# Reshaping a Three-Helix Minibinder for an IstB-like ATP-Binding Protein

The target is an IstB-like ATP-binding domain-containing protein from Bacillaceae.

Target sequence: MTLEDKCLLAPYCSKAGNPTFCNHGCFPFTRMHGVNENGGLLAVANIPAKYKNTTLQTLPFEEDNPKAYQYIQKYAAKIEQRIDDGFGLYLFGVPSKENPKGTGTGKTTAAVAITIEYLRQRAISEAKQERSIDKEPAFFMKMAKFQNVYNSQYRGSAENKELNGDKYDSLKQKMMNVDLLVLDDIGLRGMTEAFINEVYEIIDERDTNERATIFTSNVPRDTIHTMLGEQVASRIEGMTQALPFKGKDHRKKSL

Starting binder sequence: DEEEFEVAQLLFSINRAAGDGDDKELRKLRKEVAELMERYSGDKYLYKFANSTYFYIDHLLIMR

Predicted starting complex, target first:
Amino acid sequence: MTLEDKCLLAPYCSKAGNPTFCNHGCFPFTRMHGVNENGGLLAVANIPAKYKNTTLQTLPFEEDNPKAYQYIQKYAAKIEQRIDDGFGLYLFGVPSKENPKGTGTGKTTAAVAITIEYLRQRAISEAKQERSIDKEPAFFMKMAKFQNVYNSQYRGSAENKELNGDKYDSLKQKMMNVDLLVLDDIGLRGMTEAFINEVYEIIDERDTNERATIFTSNVPRDTIHTMLGEQVASRIEGMTQALPFKGKDHRKKSL
Amino acid sequence: DEEEFEVAQLLFSINRAAGDGDDKELRKLRKEVAELMERYSGDKYLYKFANSTYFYIDHLLIMR
Repeated sequence: MTLEDKCLLAPYCSKAGNPTFCNHGCFPFTRMHGVNENGGLLAVANIPAKYKNTTLQTLPFEEDNPKAYQYIQKYAAKIEQRIDDGFGLYLFGVPSKENPKGTGTGKTTAAVAITIEYLRQRAISEAKQERSIDKEPAFFMKMAKFQNVYNSQYRGSAENKELNGDKYDSLKQKMMNVDLLVLDDIGLRGMTEAFINEVYEIIDERDTNERATIFTSNVPRDTIHTMLGEQVASRIEGMTQALPFKGKDHRKKSL
Repeated sequence: DEEEFEVAQLLFSINRAAGDGDDKELRKLRKEVAELMERYSGDKYLYKFANSTYFYIDHLLIMR
């Protein structure tokens, strides 16, 4: 697999495939993809490995969700403007006879595809010297993982608690400050009031500063307030356009 | 060039520290990269390369 084959910027690059320029010394490539796939904007955005090849063109849900698909294509077509305006999305599953839990309908795949497109456009804008990347532009966070990091502050030796407290504080600040945050699978059961307050602080900071947030949820929209409380639910509704996802579970094997 | 090699050598040290679970070394390396960012502030390419390395260390400290 050539460098050009791995490069998400190749479709926009007049030098793609030319070994004089398209080699390991190419800064736009290392900015986006890192050195030996270590670092780079993709890695620091915390994109799960199973989604690393996700594109807007490969989204699996168009047949079942043509309106959501079309909206996402339009949203992403001006992605830098959408994110700069603080315009987020709430991608949620809708139960159906085919898929009673509304799971696996492509919500996370869509959120990742949007994130990768944003990173691509920011890297292109930087390479064209039209815009700098001075802070992390995007971050993907599963809500369950965020809860685990939060809880880790209260475990182990005094030294481990302090270290994990510093780790949590850094994570919270990153989630507050990145241009685009994706909070994946926000409808957890059994969240404590203390943890919900932490989620509220992040969402409130992002809303106040008009920073774009994309949420995914496996629960119906009218259930989210019972899990996160009315204050968080109200903020999410004001920050986002809701997009329902229905149809088959694309994570299940099919015959 | 020599400045790109300097940052690349730090990447080796960063990956070793992460593999060893050595958060103290990662914090030390993050400080060194921050100093390089300041030193390279007049060279947009080298600054951005160092800045990408800073982001990477920060990610490793948080998500590892």

Every structure and every effect described here was computed by a structure prediction model, and none has been confirmed by experiment.

## Round 1: F55→R, Y56→N, M63→Y

The reference, here the starting design, was changed at three places on the binder's helix 3. F55 lay against the target's V44, K135 and E136. Y56 hydrogen-bonded to N38 and rested on N38 and G39, in a target loop. M63 filled a pocket lined by N46, F139, M141 and K145.

The trio was predicted to weaken binding greatly, so the reference stayed as it was. The model could not place the variant reliably, which leaves no new contacts to read. One possible factor is that asparagine is too small to replace the tyrosine's broad ring, but the three swaps cannot be separated.

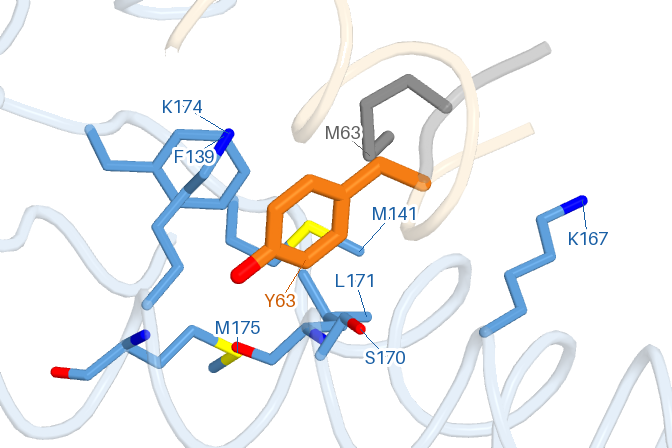
Close-up of M63→Y laid onto the earlier pose, with the old side chain gray, the new one orange and target residues including F139, M141 and K167 blue. These views use one predicted model apiece and draw its polar contacts as dashes; some don't hold up in repeat predictions, and the text doesn't count them.

## Round 2: F49→M, F55→D, M63→R

Three helix 3 residues changed again. F49 sat against the target's V35, F55 against V44, K135 and E136, and M63 in its pocket beside F139 and M141.

The modelled interaction became much weaker, and the reference was kept. Again no dependable placement emerged. Aspartate at 55 would bring negative charge towards the target's E136, and arginine at 63 would bring charge to a largely greasy pocket. Either could have hurt; the round cannot say which did.

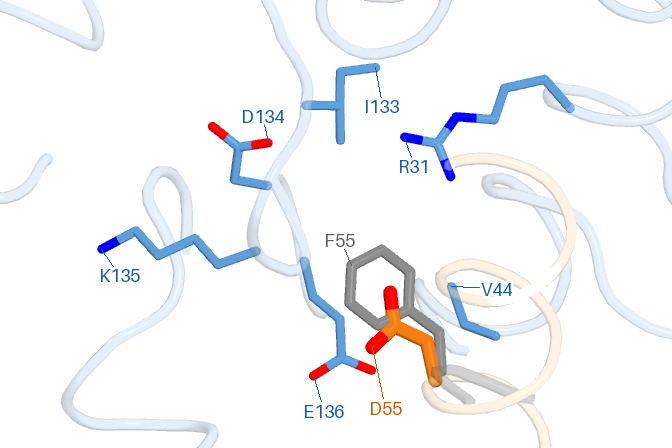
Close-up of F55→D laid onto the earlier pose, with target residues V44, K135 and E136 among those drawn.

## Round 3: S52→E, L61→D, I62→E

S52, midway along helix 3, hydrogen-bonded to the target's R31. Near the end of that helix, L61 only grazed K167, while I62 pressed against S170, L171 and K174 on a target helix.

Predicted affinity fell sharply, and the reference did not change. With no trustworthy pose, the cause stays open. A plausible contributor is the loss of greasy contact with L171, since two of the swaps put acids where leucine and isoleucine had been.

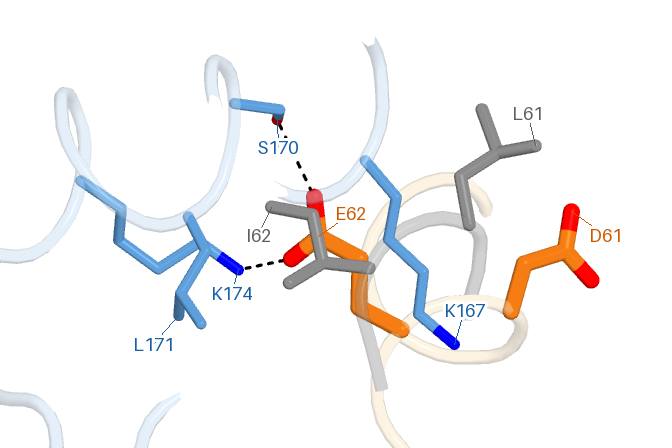
Close-up of I62→E and L61→D, with target residues K167, S170, L171 and K174.

## Round 4: I62→M, M63→Q, R64→E

This round stayed at the binder's C-terminal end. I62 contacted S170, L171 and K174, M63 occupied the pocket near F139 and M141, and the backbone of R64 hydrogen-bonded to the target's K167.

The variant was expected to be a much weaker binder, so the reference remained. The model again gave no settled arrangement. Glutamine is more polar than methionine and may suit the pocket at 63 less well, though the neighbouring swaps could matter as much.

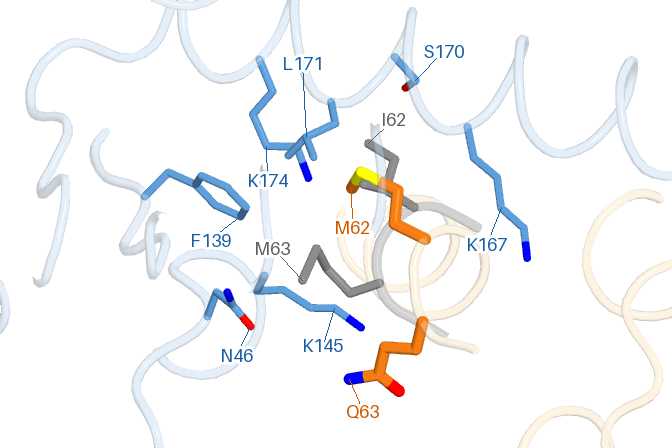
Close-up of I62→M and M63→Q, with target residues F139, K145, L171 and K174 among those drawn.

## Round 5: R27→Y, F55→H, I62→T

R27, on helix 2, made only marginal contact with the target's L163. F55 covered V44, K135 and E136, and I62 leaned on S170, L171 and K174.

Binding was predicted to weaken by a large margin, and the reference held. No reliable contacts could be read for the new residues. Threonine is smaller and more polar than isoleucine, so weaker packing near L171 is a reasonable but unproven explanation.

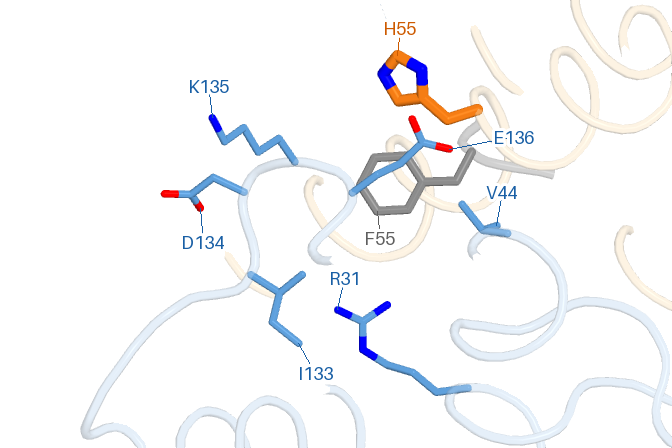
Close-up of F55→H, with target residues V44, K135 and E136 among those drawn.

## Round 6: A8→I, S52→E, F55→R

A8, on helix 1, had no steady contact with the target. S52 hydrogen-bonded to R31, and F55 lay over V44, K135 and E136.

This combination was predicted to strengthen binding, and it became the new reference. I8 reached T30, E52 formed a salt bridge with R31, and R55 formed one with E136. On helix 1, F12 now met V35, and the side chain of N15 hydrogen-bonded to the backbone of V35 and N38. In exchange, F49 lost V35, and K48 lost its backbone hydrogen bond to R31. The two new pairs of opposite charges probably helped, but the share owed to each swap is unknown. S52→E and F55→R had each appeared in an earlier, failed combination, so their partners evidently matter.

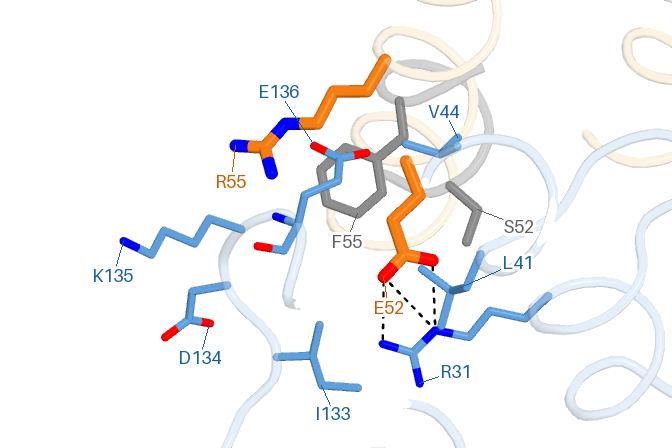
Close-up of F55→R and S52→E, with target residues R31, V44, K135 and E136 among those drawn.

## Round 7: N15→E, A17→K, T53→V

In the new reference, N15 touched N38 and its side chain hydrogen-bonded to the backbone of V35 and N38. A17, also on helix 1, and T53, on helix 3, had no steady target contacts.

The modelled interaction became much stronger, and this design took over as the reference. E15 now hydrogen-bonded through its side chain to the backbone of V35, N36, E37, N38 and G39, a whole stretch of target loop. V53 gained contact with V35, while K17 still touched nothing steadily. Elsewhere, D23 formed a salt bridge with K167, and Y45 hydrogen-bonded to the backbone of G25. The longer, charged side chain at 15 is the likeliest contributor, though the round does not isolate it.

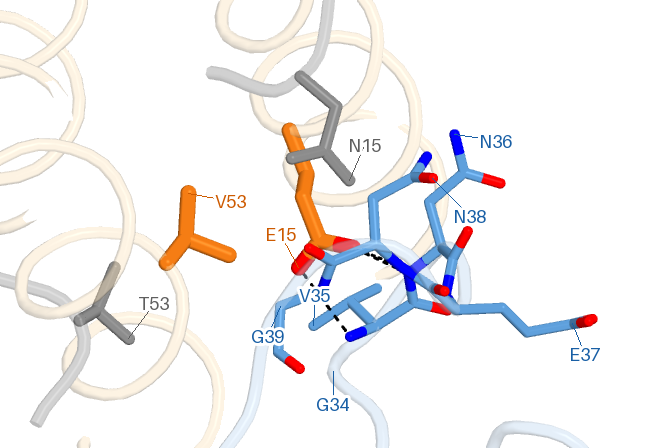
Close-up of N15→E and T53→V, with target loop residues G34 to G39.

## Round 8: R16→H

R16, next to E15 on helix 1, had only slight contact with the target's N36.

Predicted affinity was essentially unchanged, so the reference stayed. H16 made similarly faint contact with N36 and N38. A side chain this lightly engaged probably has little to lose.

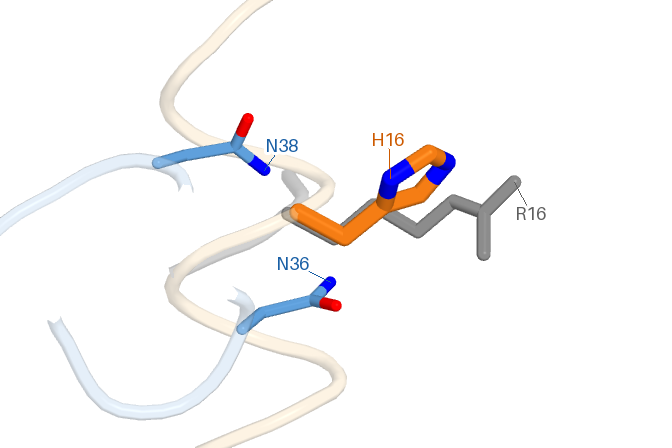
Close-up of R16→H, with target residues N36 and N38.

## Round 9: F12→I, E15→D, F49→L

F12 lay against V35 and N36. E15 held the loop from G34 to G39. F49, on helix 3, was by now surrounded by G25, C26, F27 and T30.

The model expected binding about as strong as before, and the reference was kept. Yet the contacts had thinned: I12 kept only a backbone hydrogen bond to N36, D15 touched V35 and N36 and hydrogen-bonded to N36 alone, and L49 kept only T30. The contacts do not explain why so little changed.

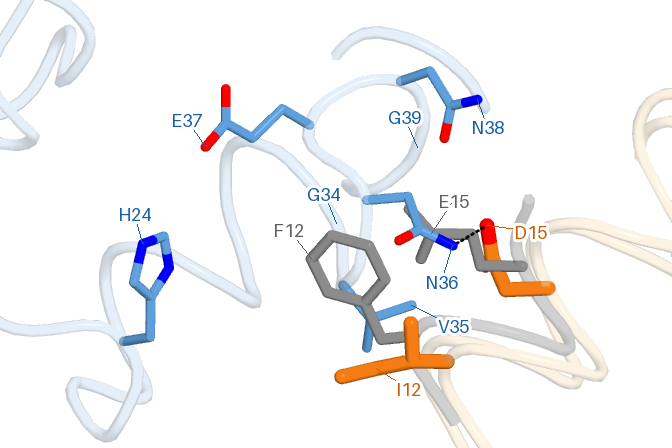
Close-up of E15→D and F12→I, with target residues V35, N36, N38 and G39 among those drawn.

## Round 10: F12→Y

F12 was swapped alone, from its place against V35 and N36.

No real change in binding was predicted, and the reference stood. Y12 kept both neighbours and added a hydrogen bond to N36. The two rings are alike in size and shape, and the extra bond apparently brought no net gain.

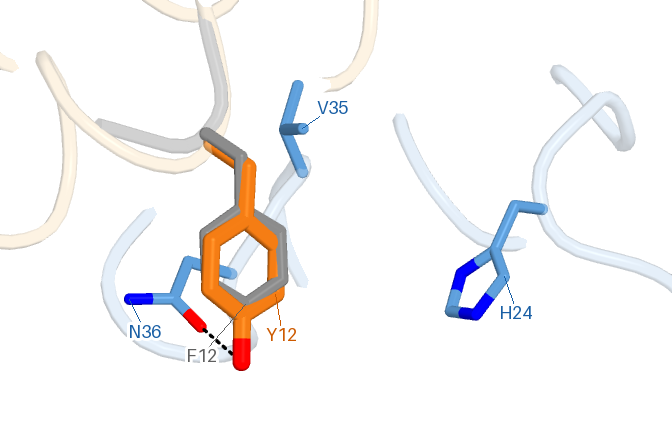
Close-up of F12→Y, with target residues H24, V35 and N36.

## Round 11: E15→R

This single swap reversed the charge at position 15, where E15's side chain hydrogen-bonded to the backbone of five successive loop residues, V35 to G39.

Binding was predicted to weaken greatly, so the reference was retained. R15 kept contact with V35 and a hydrogen bond to the backbone of N38 only. F12 lost N36, Y45 lost its hydrogen bond to G25, and F49 lost its contact with G25. The likely reason is that a positive side chain cannot replace the glutamate's network along the loop.

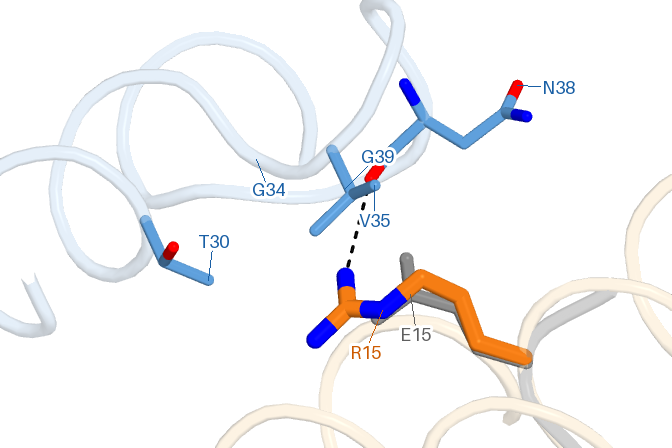
Close-up of E15→R with the old binder laid onto the new pose, showing target residues T30, G34, V35, N38 and G39.

## Round 12: F12→H, E15→Q, Y56→W

F12 met V35 and N36, E15 gripped the loop, and Y56 rested on N38, G39 and A43.

Predicted affinity fell clearly, though not drastically, and the reference remained. H12 kept its neighbours and gained hydrogen bonds to N36. Q15 held the backbone of V35 and N38 only, and W56 lost N38. Losing the charge at 15 may account for the thinner network there, but the three swaps were not tested apart.

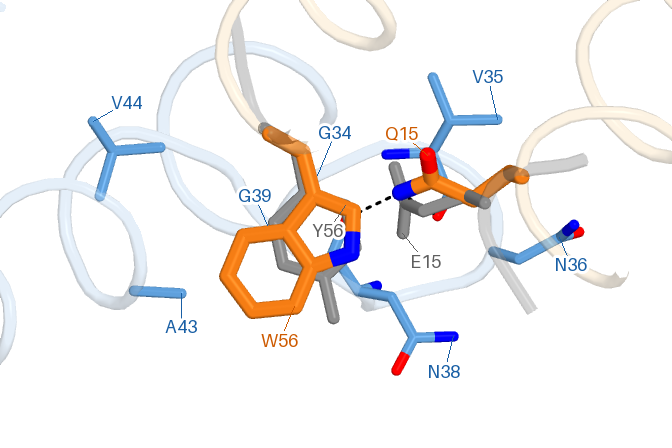
Close-up of E15→Q and Y56→W, with target residues V35, N38, G39 and A43 among those drawn.

## Round 13: F49→N

F49 alone was changed. Its ring contacted G25, C26, F27 and T30.

The variant was expected to be a far weaker binder, and the reference did not move. N49 had only a trace of contact with F27, and the whole binder shifted: F12 lost N36, and E15 lost G34 and its hydrogen bond to the backbone of N36. A small polar side chain probably cannot fill the space of a large aromatic one beside F27.

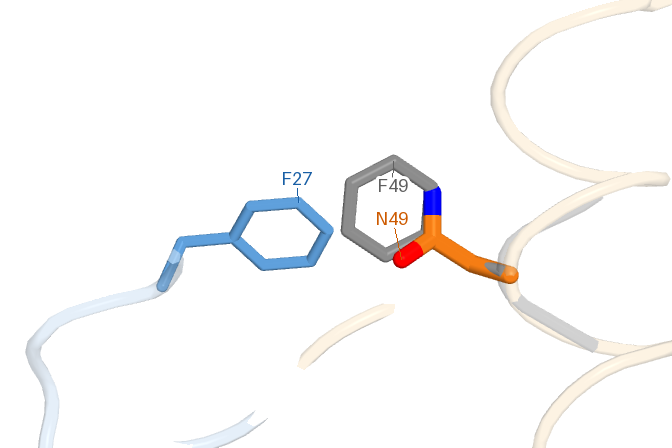
Close-up of F49→N with the old binder laid onto the new pose, showing target residue F27.

## Round 14: E52→Q

E52 touched F27, T30 and R31 and formed a salt bridge with R31. Glutamine has nearly the same size but no charge.

The modelled interaction weakened greatly, and the reference was kept. Q52 touched the same three residues and even gained hydrogen bonds to T30 and to the backbone of T30 and R31. What it lacked was the salt bridge, which is the probable reason. E15 also lost its hydrogen bonds to E37 and N38.

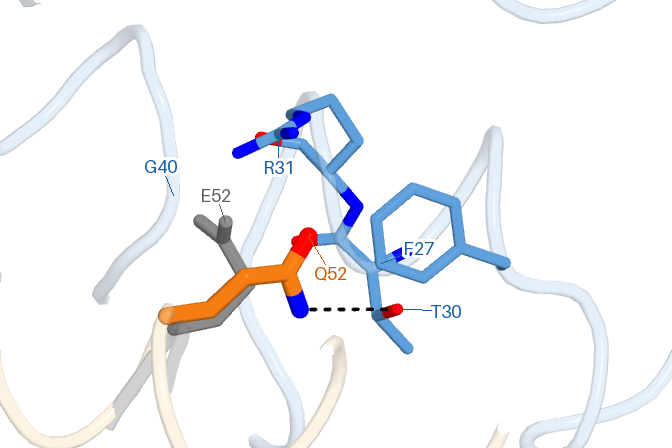
Close-up of E52→Q, with target residues F27, T30, R31 and G40.

## Round 15: E15→D, R55→H, L61→F

E15 held its loop. R55 formed a salt bridge with E136 and touched V44, despite lying near the like-charged R31. L61 only skimmed K167.

Predicted affinity dropped sharply, leaving the reference in place. D15 hydrogen-bonded only to N36, and H55 touched E136 without a salt bridge. F61 gained L163, D166 and K167, and K24 and R27 formed new salt bridges with target acids, but these gains did not compensate. E15→D had been tolerated in another combination, so the lost charge pairing at 55 is one suspect, not a proven cause.

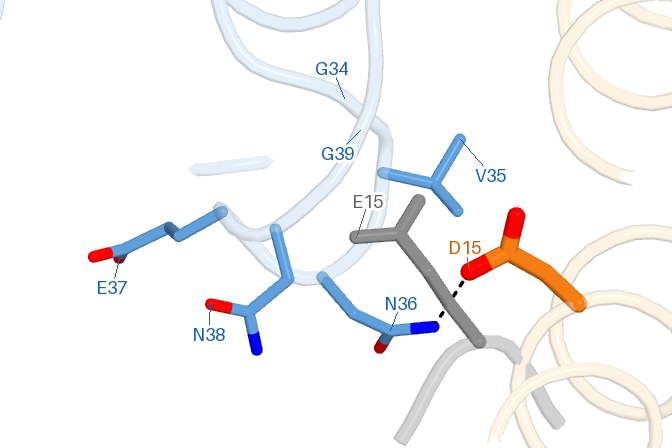
Close-up of E15→D, with target loop residues G34 to G39.

## Round 16: R27→K

R27, on helix 2, made only glancing contact with L163.

Binding was predicted to stay about the same, and so did the reference. K27 made the same faint contact. The swap preserved the charge at a lightly used position, which fits the flat result.

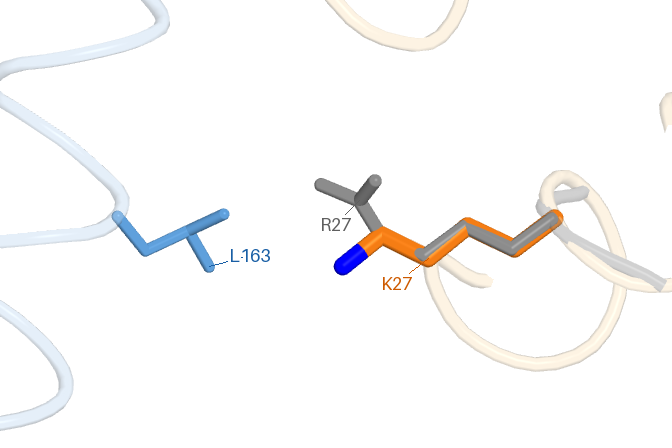
Close-up of R27→K, with target residue L163.

## Round 17: F12→M

Position 12 was tested alone once more, starting from F12 against V35 and N36.

This swap was predicted to strengthen binding, and it became the new reference. M12 kept V35 and N36 and added H24. Methionine is greasy like phenylalanine but more flexible, which may let it fit among all three.

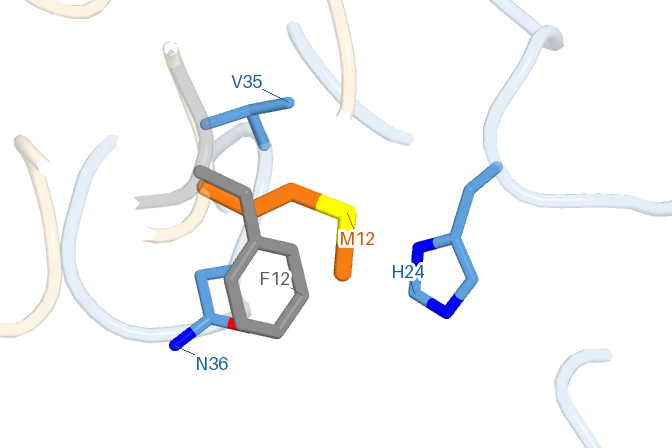
Close-up of F12→M, with target residues H24, V35 and N36.

## Round 18: K48→A, F49→V, E52→R

All three residues sat on helix 3 around the target's F27. K48 lay against it, F49 also reached G25, C26 and T30, and E52 formed its salt bridge with R31.

The trio was predicted to weaken binding greatly, so the reference stood. A48 still met F27, but V49 kept only F27, and R52 placed a positive charge beside R31. M12 also lost H24 and N36. Like charges at 52 and lost bulk at 49 are both plausible causes.

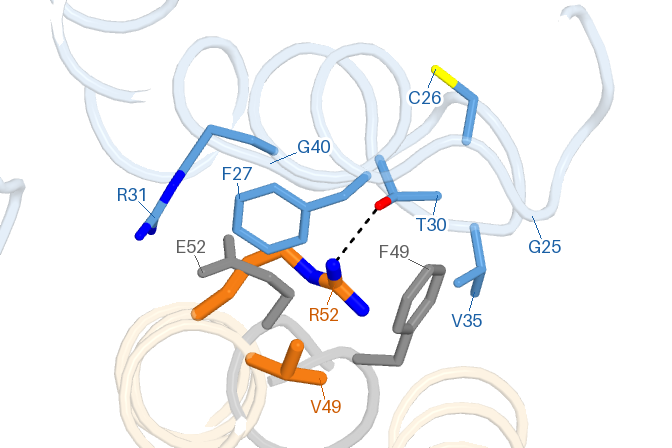
Close-up of E52→R and F49→V, with target residues G25, F27, T30 and R31 among those drawn.

## The best design

The best design was the one from round 17, predicted to bind far more strongly than the starting binder. It carried A8→I, F12→M, N15→E, A17→K, S52→E, T53→V and F55→R.

Final binder sequence: DEEEFEVIQLLMSIERKAGDGDDKELRKLRKEVAELMERYSGDKYLYKFANEVYRYIDHLLIMR

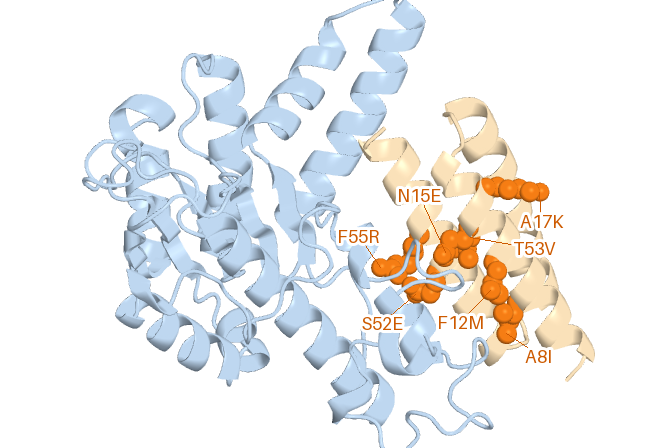
The whole final complex, with the target pale blue, the binder pale orange and the side chains that differ from the start shown as orange spheres.

## What this target wants from a binder

The predictions favor a binder that grips the target's loop from G34 to G39 with a glutamate at position 15. Arginine there was costly on its own, and glutamine appeared in a weaker combination. Aspartate gave mixed results in company, so it remains uncertain.

Beside that loop, position 12 favors a flexible, greasy side chain. Methionine did best, tyrosine matched phenylalanine, and histidine appeared only in a losing set. Valine at 53 adds contact with V35, though its own value was never isolated.

Around F27 and R31, position 49 favors a large hydrophobic residue. Asparagine failed alone and valine failed in company, while leucine was tolerated in one combination. Position 52 wants a negative charge facing R31: neutral glutamine was much worse despite its extra hydrogen bonds, and arginine fell within a losing trio. Arginine at 55 can pair with E136, but it succeeded in one combination and failed in another, so its benefit depends on context.

At the far end of helix 3, the predictions favor leaving I62 and M63 alone. Every combination that altered them lost, including one with methionine at 62, but no swap there was tested singly. The same caution covers Y56 and L61. Positions 16 and 27 accept conservative changes with little effect, so they offer little leverage.

Above all, avoid a positive charge at 15 or beside R31 at 52, and avoid small or polar replacements for F49.